# Redesigning a nanobody against a bacterial polyketide cyclase family protein

The target is a 99-residue protein from Pseudomonadota, possibly one domain of a longer chain, annotated as "polyketide cyclase / dehydrase and lipid transport". The site combines an exposed strand near its N-terminus, a hydrophobic hairpin and the end of its C-terminal helix. The binder is a 124-residue nanobody, numbered sequentially rather than by an antibody scheme. All structures and binding changes here are computed from predicted interfaces, not measured.

Target: MQSDYPETFEREMGCTVDEWLGWLPAAIGDHPWVRDGDAVRVNLGAGTLTLEWRPLPPRQIALIRLPRLWVRFAFAGVDADMRRRFMRRFDLYMQRGGG

Starting nanobody: QVQLVESGGGLVQAGDSLTLSCAASGRTFRILVMGWFRQHPGKEREFVASILSFNGIIYYADSVKGRFTISRDDVKNMVYLQMNSLKPEDTAVYYCAAYVRFFEIPESKPEWYWGQGTQVTVSS

Modelled complex:
């Protein structure tokens, strides 16, 4: 059973901005979207999703430096079922991208 | 939500070889890094080896380079540590570790998960 997604939430991704941007079109899928700076707005029919991101200082773990990316998800006018369906597919495609 | 189980530890003589295995189980996660750490008696855990899942890049601690080899089986979610030319100084509890991100959680960040450890003792 997948968790419900609130209208607004934040994540930390283990990737660079370039990796995130590379994965993002496939993860959004066929939904129209536009980018404005460090954010995108996705048209989900009845409402929208705004994705906003910011790089964080890398995490040093022993000899390994791992990139960190803060990402904010903000749904507007999107019901819980649609949020869950979108995020299920979005996360699947982000996983395919390696992150 | 992630369980790591090490196996393959034991008592061997200096110069012997030993293979450690670690199985990762659970659902709804992506392993970003898998690796091995060890803890000598009375000391802090120290890094041994790691392999990055995305690009396969491998890191070794200087003390084990040329003697230890890390490998993985992505189908079985297994990581292995081949330890050759073992020395008494390699005596330690060896821990499997995984840096993991969960997908089915709205607010998530990568976290380290650890196994229970397996004892390796190398007698002179």
């Amino acid at each position: 059973m997948q968790s419900d997604y609130p209208e607004t939430f934040e994540r930390e991704m283990g990737c660079t901005v370039d990796e995130w941007l590379g994965w993002l079109p496939a993860a959004i899928g066929d939904h129209p979207w536009v980018r404005d700076g460090d954010a995108v707005r996705v048209n989900l029919g009845a409402g929208t999703l705004t994705l906003e991101w910011r790089p964080l200082p890398p995490r040093q773990i022993a000899l390994i430096r791992l990139p960190r990316l803060w990402v904010r998800f903000a749904f507007a006018g999107v019901d819980a079922d649609m949020r869950r369906r979108f995020m299920r597919r979005f996360d699947l495609y982000m996983q395919r991208g390696g992150g | 939500q992630v369980q790591l189980v090490e196996s393959g530890g034991g008592l061997v003589q200096a110069g012997d070889s030993l293979t450690l295995s670690c199985a990762a189980s659970g659902r709804t996660f992506r392993i970003l890094v898998m690796g091995w750490f060890r803890q000598h008696p009375g000391k802090e855990r120290e890094f041994v080896a790691s392999i990055l899942s995305f690009n396969g890049i491998i890191y070794y601690a200087d003390s084990v380079k040329g003697r230890f080899t890390i490998s993985r089986d992505d189908v079985k979610n297994m990581v292995y540590l081949q330890m050759n030319s073992l020395k008494p100084e390699d005596t330690a509890v060896y821990y499997c570790a995984a840096y993991v991100r969960f997908f089915e959680i709205p607010e998530s960040k990568p976290e380290w998960y650890w196994g229970q450890g397996t004892q390796v003792t190398v007698s002179s």

Initially, the nanobody's CDR3 loop runs along target residues F9 to M13, while its V33, F47, Y99 and W112 meet the hairpin, target R59 to L66. Each mutant carries replacements in the nanobody and is built from, and compared with, the running best.

## F29G/F102T

These replacements remove aromatic rings from CDR1 and CDR3, neither in steady contact with the target. Predicted affinity is higher, and the mutant becomes the running best.

G29 grazes target Q95 and T102 makes no lasting contact, but nanobody F103 now also packs against target M13 and M94. Shedding bulk may let the loops settle closer, though neither replacement can be credited alone.

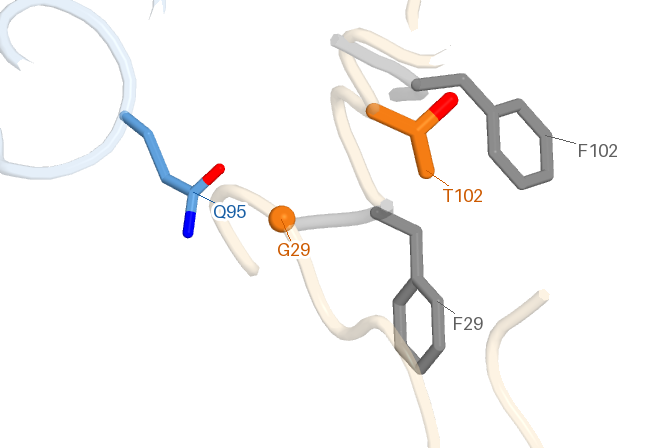
F29G/F102T near target Q95, with old side chains in gray, new ones in orange and target residues in blue. Dashes in these pictures mark polar contacts in a single prediction; the text counts only contacts that most of the models share.

## S108T/P110G

In CDR3, S108 lightly touches target R11 and E12, and P110 rests on target E12 and M13. The mutant is far less likely to bind, by the model, and is dropped.

No reliable complex emerges. Adding a branched side chain while freeing the backbone two residues away may disturb the loop's shape.

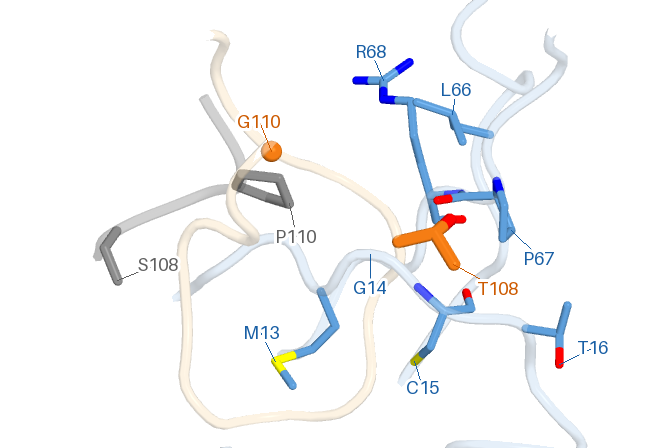
S108T/P110G laid onto the earlier design's pose, near target M13, G14, L66 and P67.

## R101K/F103W

R101, in CDR3, hydrogen-bonds to the backbone of target E12 and packs on target M13, close to the like charge of target R11. F103 lies against target M13, D91, M94 and Q95. Predicted affinity is much lower.

The model cannot place this mutant confidently. Lysine keeps the charge with fewer hydrogen-bonding options, and tryptophan needs more room, so either could be responsible.

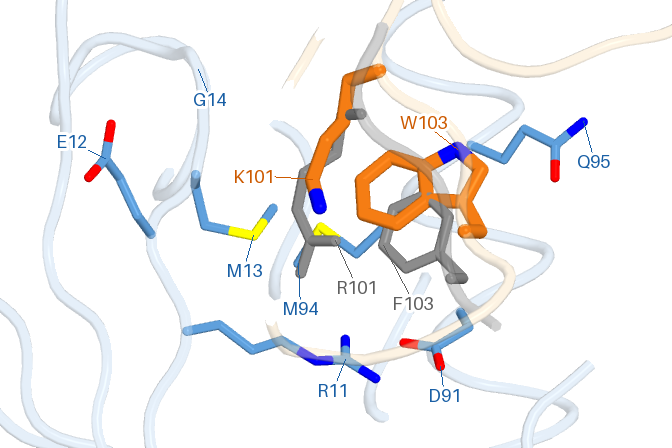
R101K/F103W beside target R11 to G14, D91, M94 and Q95.

## R101Q/P110V

Here the arginine bonded to the target E12 backbone becomes a neutral amide, and the proline on target E12 and M13 becomes valine. By the model, this mutant is less likely to bind.

Q101 hydrogen-bonds to the backbone of target E12 and G14 and still packs on M13. V110 has no steady contact, however, and nanobody E107 and K109 leave target F9 and E12. Losses along the loop may outweigh what glutamine offers.

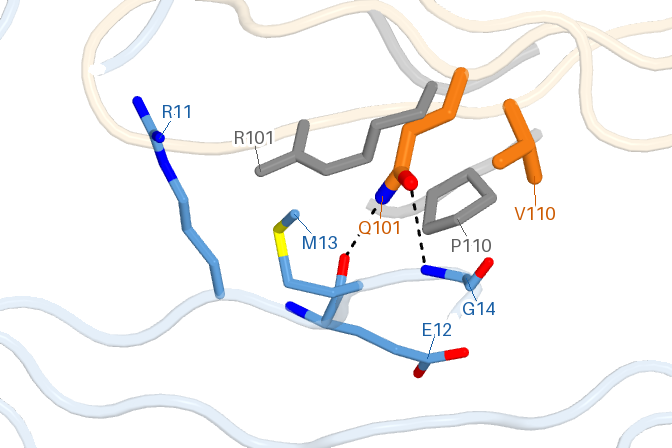
R101Q/P110V beside target R11, E12, M13 and G14.

## R101Y/P110R

The same two residues, both touching target E12 and M13, now become tyrosine and arginine. Predicted affinity is far lower, so F29G/F102T remains the running best.

With no trustworthy pose, any explanation is tentative. A rigid ring may fit poorly against the strand, and R110 could bring positive charge near target R59.

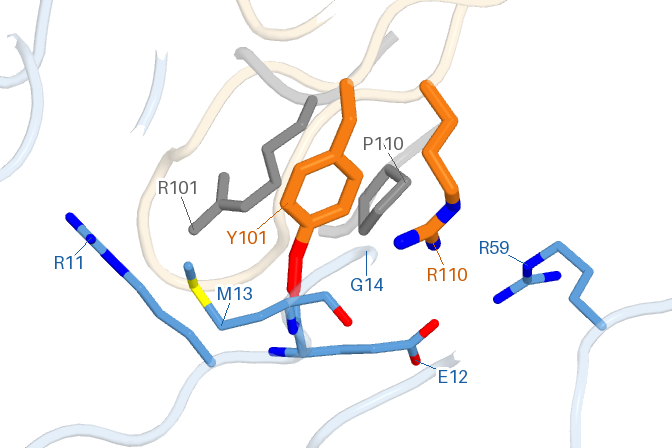
R101Y/P110R with target R11 to G14 and R59.

## R30S/Y59S

R30 in CDR1 packs on target Q95, and Y59 in CDR2 on target I64. Shortening both to serine leaves the nanobody much less likely to bind, by the model.

Its placement becomes uncertain. Trimming contacts on two separate parts of the site at once may be too costly, but their shares cannot be separated.

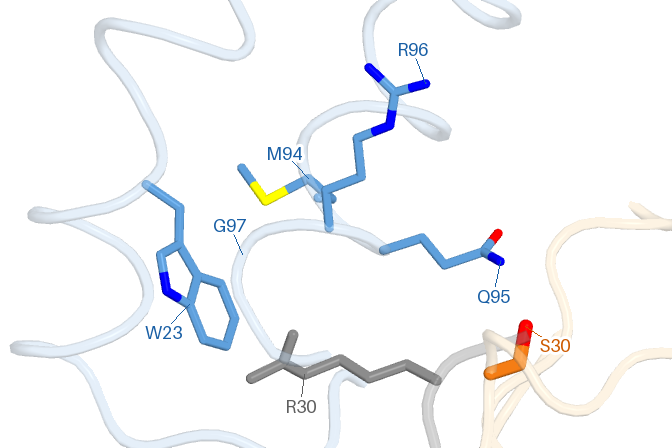
R30S near target W23 and M94 to G97.

## N55S/R101Q/I105G

N55 in CDR2 has no steady contact. In CDR3, R101 bonds to the target E12 backbone near target R11, which I105 only brushes. Predicted affinity is higher, and all three replacements are carried forward.

Q101 again bonds to the backbone of target E12 and G14, and G105 makes a backbone hydrogen bond to target R11. Nanobody R30 gains a bond to the target M94 backbone, while S55 stays clear. Glutamine plausibly relieves charge repulsion, and glycine may ease the approach to the strand. R101Q's earlier showing with P110V illustrates how much an outcome depends on accompanying changes.

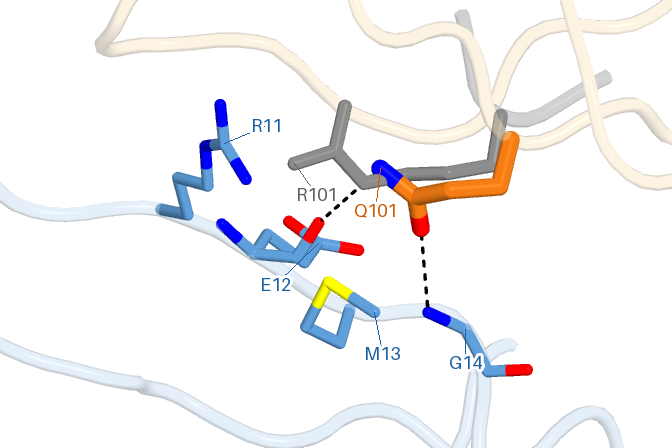
R101Q against target R11, E12, M13 and G14.

## Q101A/E104T/K109R

Q101 holds the backbone of target E12 and G14, E104 grazes target S3, and K109 packs on target E12. The model rates this CDR3 mutant far less likely to bind.

R109 forms a salt bridge with target E12, but A101 merely brushes target Q95 and T104 target Y5. Nanobody S108 and P110 also lose their hold on target E12. The new ion pair apparently cannot make up for the lost backbone bonds.

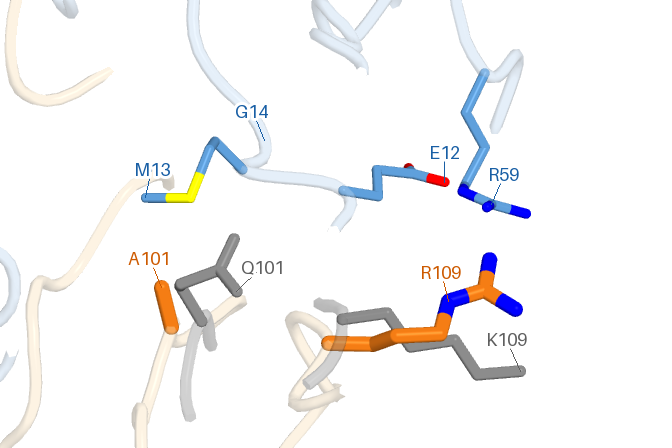
Q101A/K109R with target E12, M13, G14 and R59.

## F103S/G105S/S108F

F103 covers target M13, D91, M94 and Q95, while the backbones of G105 and S108 bond to target R11 and E12, respectively. Predicted affinity is much lower.

The pose shifts. F108 takes over the patch F103 occupied, S103 bonds to target Q95, and S105 loses contact. Nanobody P106 also leaves target Y5 and P6. The patch seems to attract an aromatic ring, but supplying it from position 108 appears to pull the loop out of register.

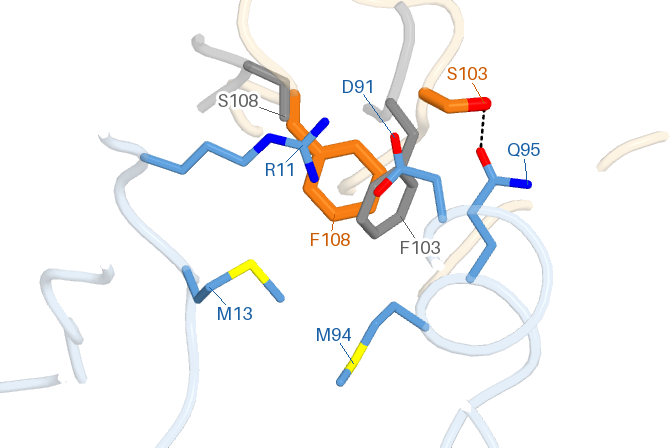
F103S/S108F near target R11, M13, D91, M94 and Q95.

## Q101E/G105S

Q101, bonded to the backbone of target E12 and G14, becomes an acid, and G105, bonded to target R11, gains a small side chain. Predicted affinity is about unchanged, and the running best stays.

E101 keeps the target M13 packing and G14 bond, though not the E12 bond, and S105 retains the bond to target R11. Both positions appear to tolerate close substitutes.

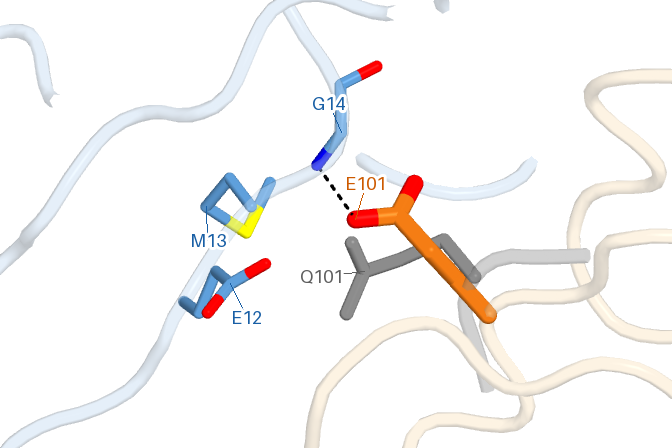
Q101E beside target E12, M13 and G14.

## T28L/L32K/F103S

In CDR1, T28 has no steady contact and L32 rests on target G14. F103 spans target M13, D91, M94 and Q95. This mutant is less likely to bind, by the model.

L28 stays clear, and K32 adds a bond to the target G14 backbone. S103 no longer reaches either target methionine, and nanobody F47 and S50 lose target I64. The lost hydrophobic packing probably outweighs the added bond.

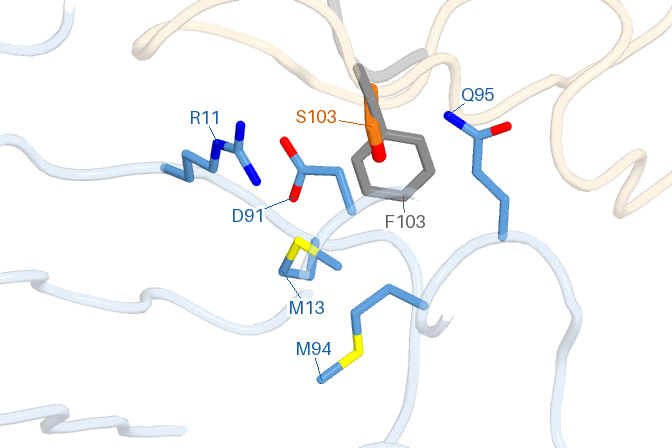
F103S with target R11, M13, D91, M94 and Q95.

## Y99F/F103W

Y99 in CDR3 packs on target R59 and L66, and F103 on the patch between target M13 and Q95. With one hydroxyl removed and the other ring enlarged, predicted affinity is lower.

F99 keeps its partners and W103 adds target R11, but nanobody S108 and P110 lose their contacts with target E12. The larger ring may displace the rest of CDR3, although its effect is not isolated.

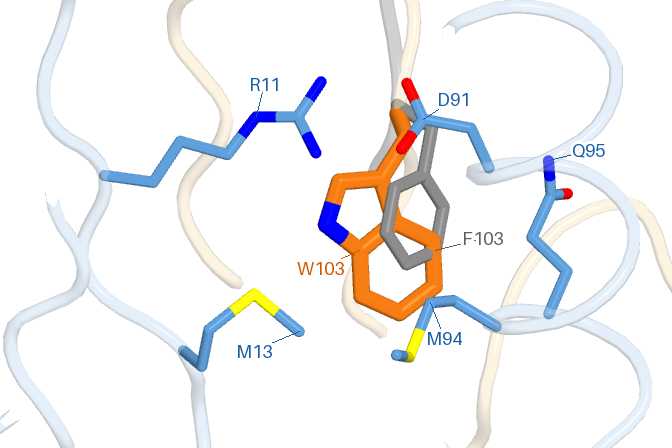
F103W against target R11, M13, D91, M94 and Q95.

## R30G/P110E

R30 packs on target W23 and bonds to the target M94 backbone, while P110 rests on target E12. The mutant is more likely to bind, by the model, and becomes the running best.

G30 only grazes target Q95, E110 has no steady partner, and nanobody S108 loses its bond to target E12. Meanwhile, nanobody V33 gains target I64 and L66, and nanobody L52 also reaches L66. Closer seating on the hairpin may explain the gain, perhaps helped by a less positive binder facing target arginines. Evidently neither R30 nor P110 is indispensable in the model.

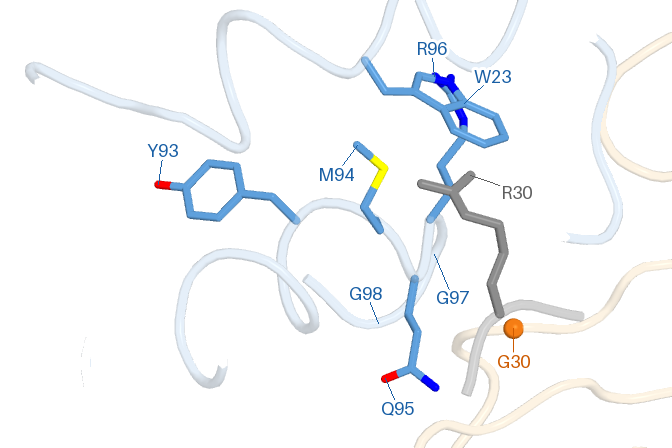
R30G near target W23 and Y93 to G98.

## S55N/F103L

S55 barely reaches target E19, and F103 now packs on target R11, M13, D91 and Q95. Restoring asparagine and introducing leucine gives lower predicted affinity.

Both new residues keep the same partners, though nanobody L52 loses target L66. Leucine may cover the patch less fully than a flat ring, but the contacts say little.

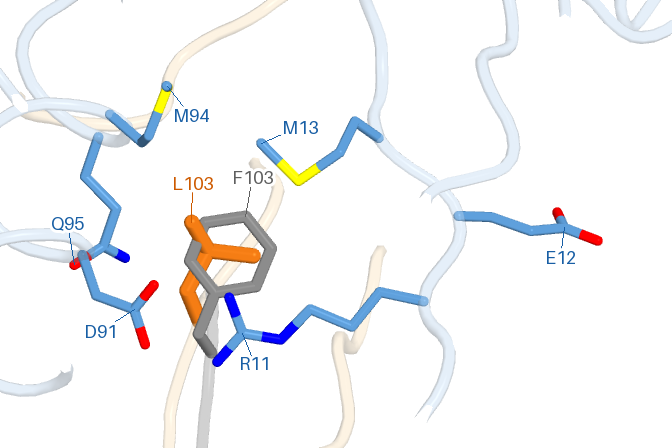
F103L with target R11 to M13, D91, M94 and Q95.

## G29P/S55G/F103Y

G29 and S55 lightly touch target Q95 and E19, respectively, and F103 sits against target R11, M13, D91 and Q95. By the model, the mutant is less likely to bind.

P29 packs more fully on target Q95, and G55 and Y103 retain their predecessors' partners. The contacts do not explain the decline.

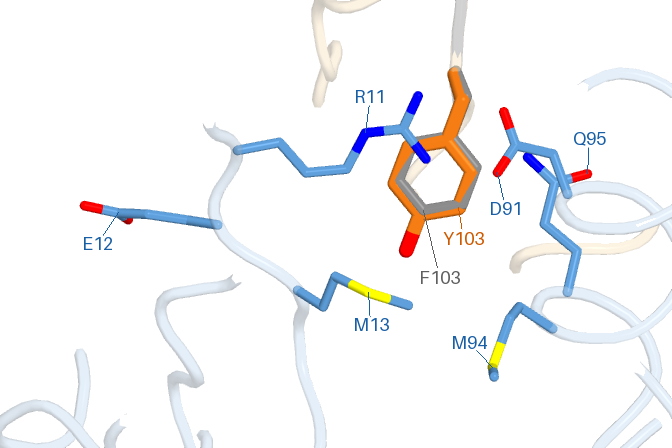
F103Y beside target R11 to M13, D91, M94 and Q95.

## Y59V/Y99L

Y59 lies along target L63, I64 and R65 and bonds to the R65 backbone, while Y99 packs on target I61 and L66. Predicted affinity is essentially unchanged, so the running best keeps both tyrosines.

V59 retains only target L63, and L99 just brushes its partners. Nanobody E110 gains a salt bridge with target R59, which may offset the thinner packing.

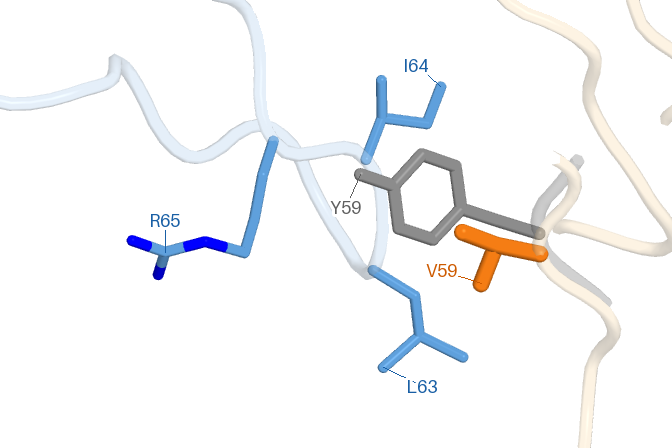
Y59V next to target L63, I64 and R65.

## G29Y/Q101I/E104L

G29 grazes target Q95, Q101 bonds to the backbone of target E12 and G14, and E104 has no steady contact. With all three more hydrophobic, predicted affinity is far lower.

Y29 packs on target L92 and Q95, and L104 brushes the target's N-terminus. I101, whose side chain cannot hydrogen-bond, barely touches the strand. As with alanine here, losing those bonds is a likely cause.

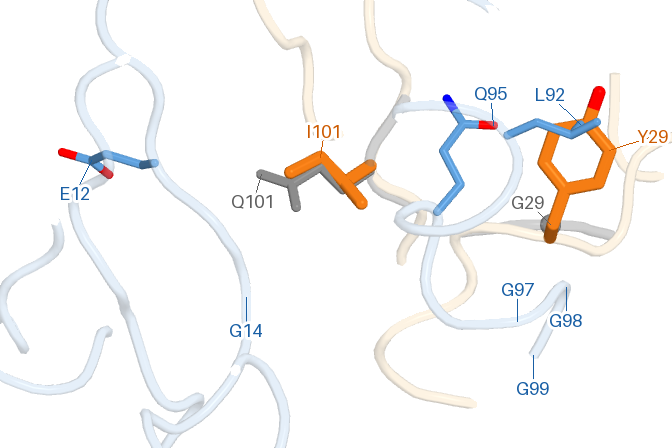
G29Y/Q101I near target E12, G14, L92, Q95 and G97 to G99.

## The final design

The best design overall is F29G/R30G/N55S/R101Q/F102T/I105G/P110E. Its predicted affinity is far higher than the starting nanobody's, and its interface is modelled with confidence.

Final nanobody: QVQLVESGGGLVQAGDSLTLSCAASGRTGGILVMGWFRQHPGKEREFVASILSFSGIIYYADSVKGRFTISRDDVKNMVYLQMNSLKPEDTAVYYCAAYVQTFEGPESKEEWYWGQGTQVTVSS

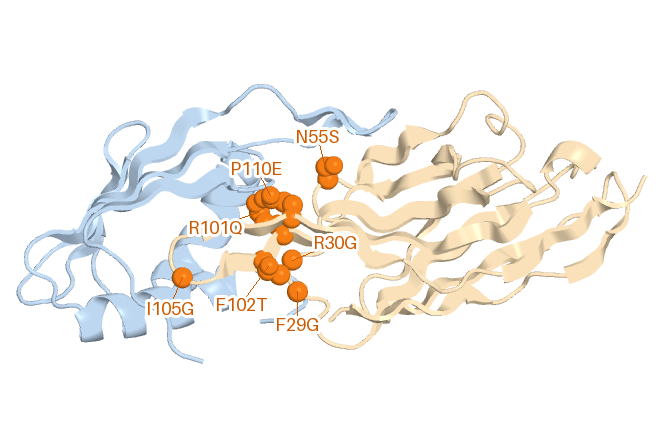
The final complex, with the target in pale blue, the nanobody in pale orange and side chains that differ from the start as orange spheres.

## What this target wants from a binder

Along the target's R11 to G14 strand, the predictions favor hydrogen bonding that involves the backbone. Nanobody position 101 does best with glutamine or glutamate, whereas mutants with alanine, isoleucine, lysine or tyrosine fare badly. Glycine or serine suits position 105, and nanobody P106 packs on target Y5, P6 and F9.

On the patch formed by target R11, M13, D91 and Q95, the predictions favor phenylalanine at nanobody position 103. Every mutant with a smaller, larger or hydroxylated substitute does worse, although each carries other replacements too.

Target I61 to L66 calls for hydrophobic cover, supplied by nanobody V33, F47, L52, Y59, Y99 and W112, with smaller hydrophobic residues tolerated at 59 and 99. Nanobody F54 adds packing on target E19 and W23.

Elsewhere, the predictions favor glycine at nanobody positions 29 and 30 and glutamate at 110, each introduced alongside another change. They argue against enlarging S108, adding positive charge at 110, or giving up the bonds from position 101 and the ring at 103 for new contacts at the periphery.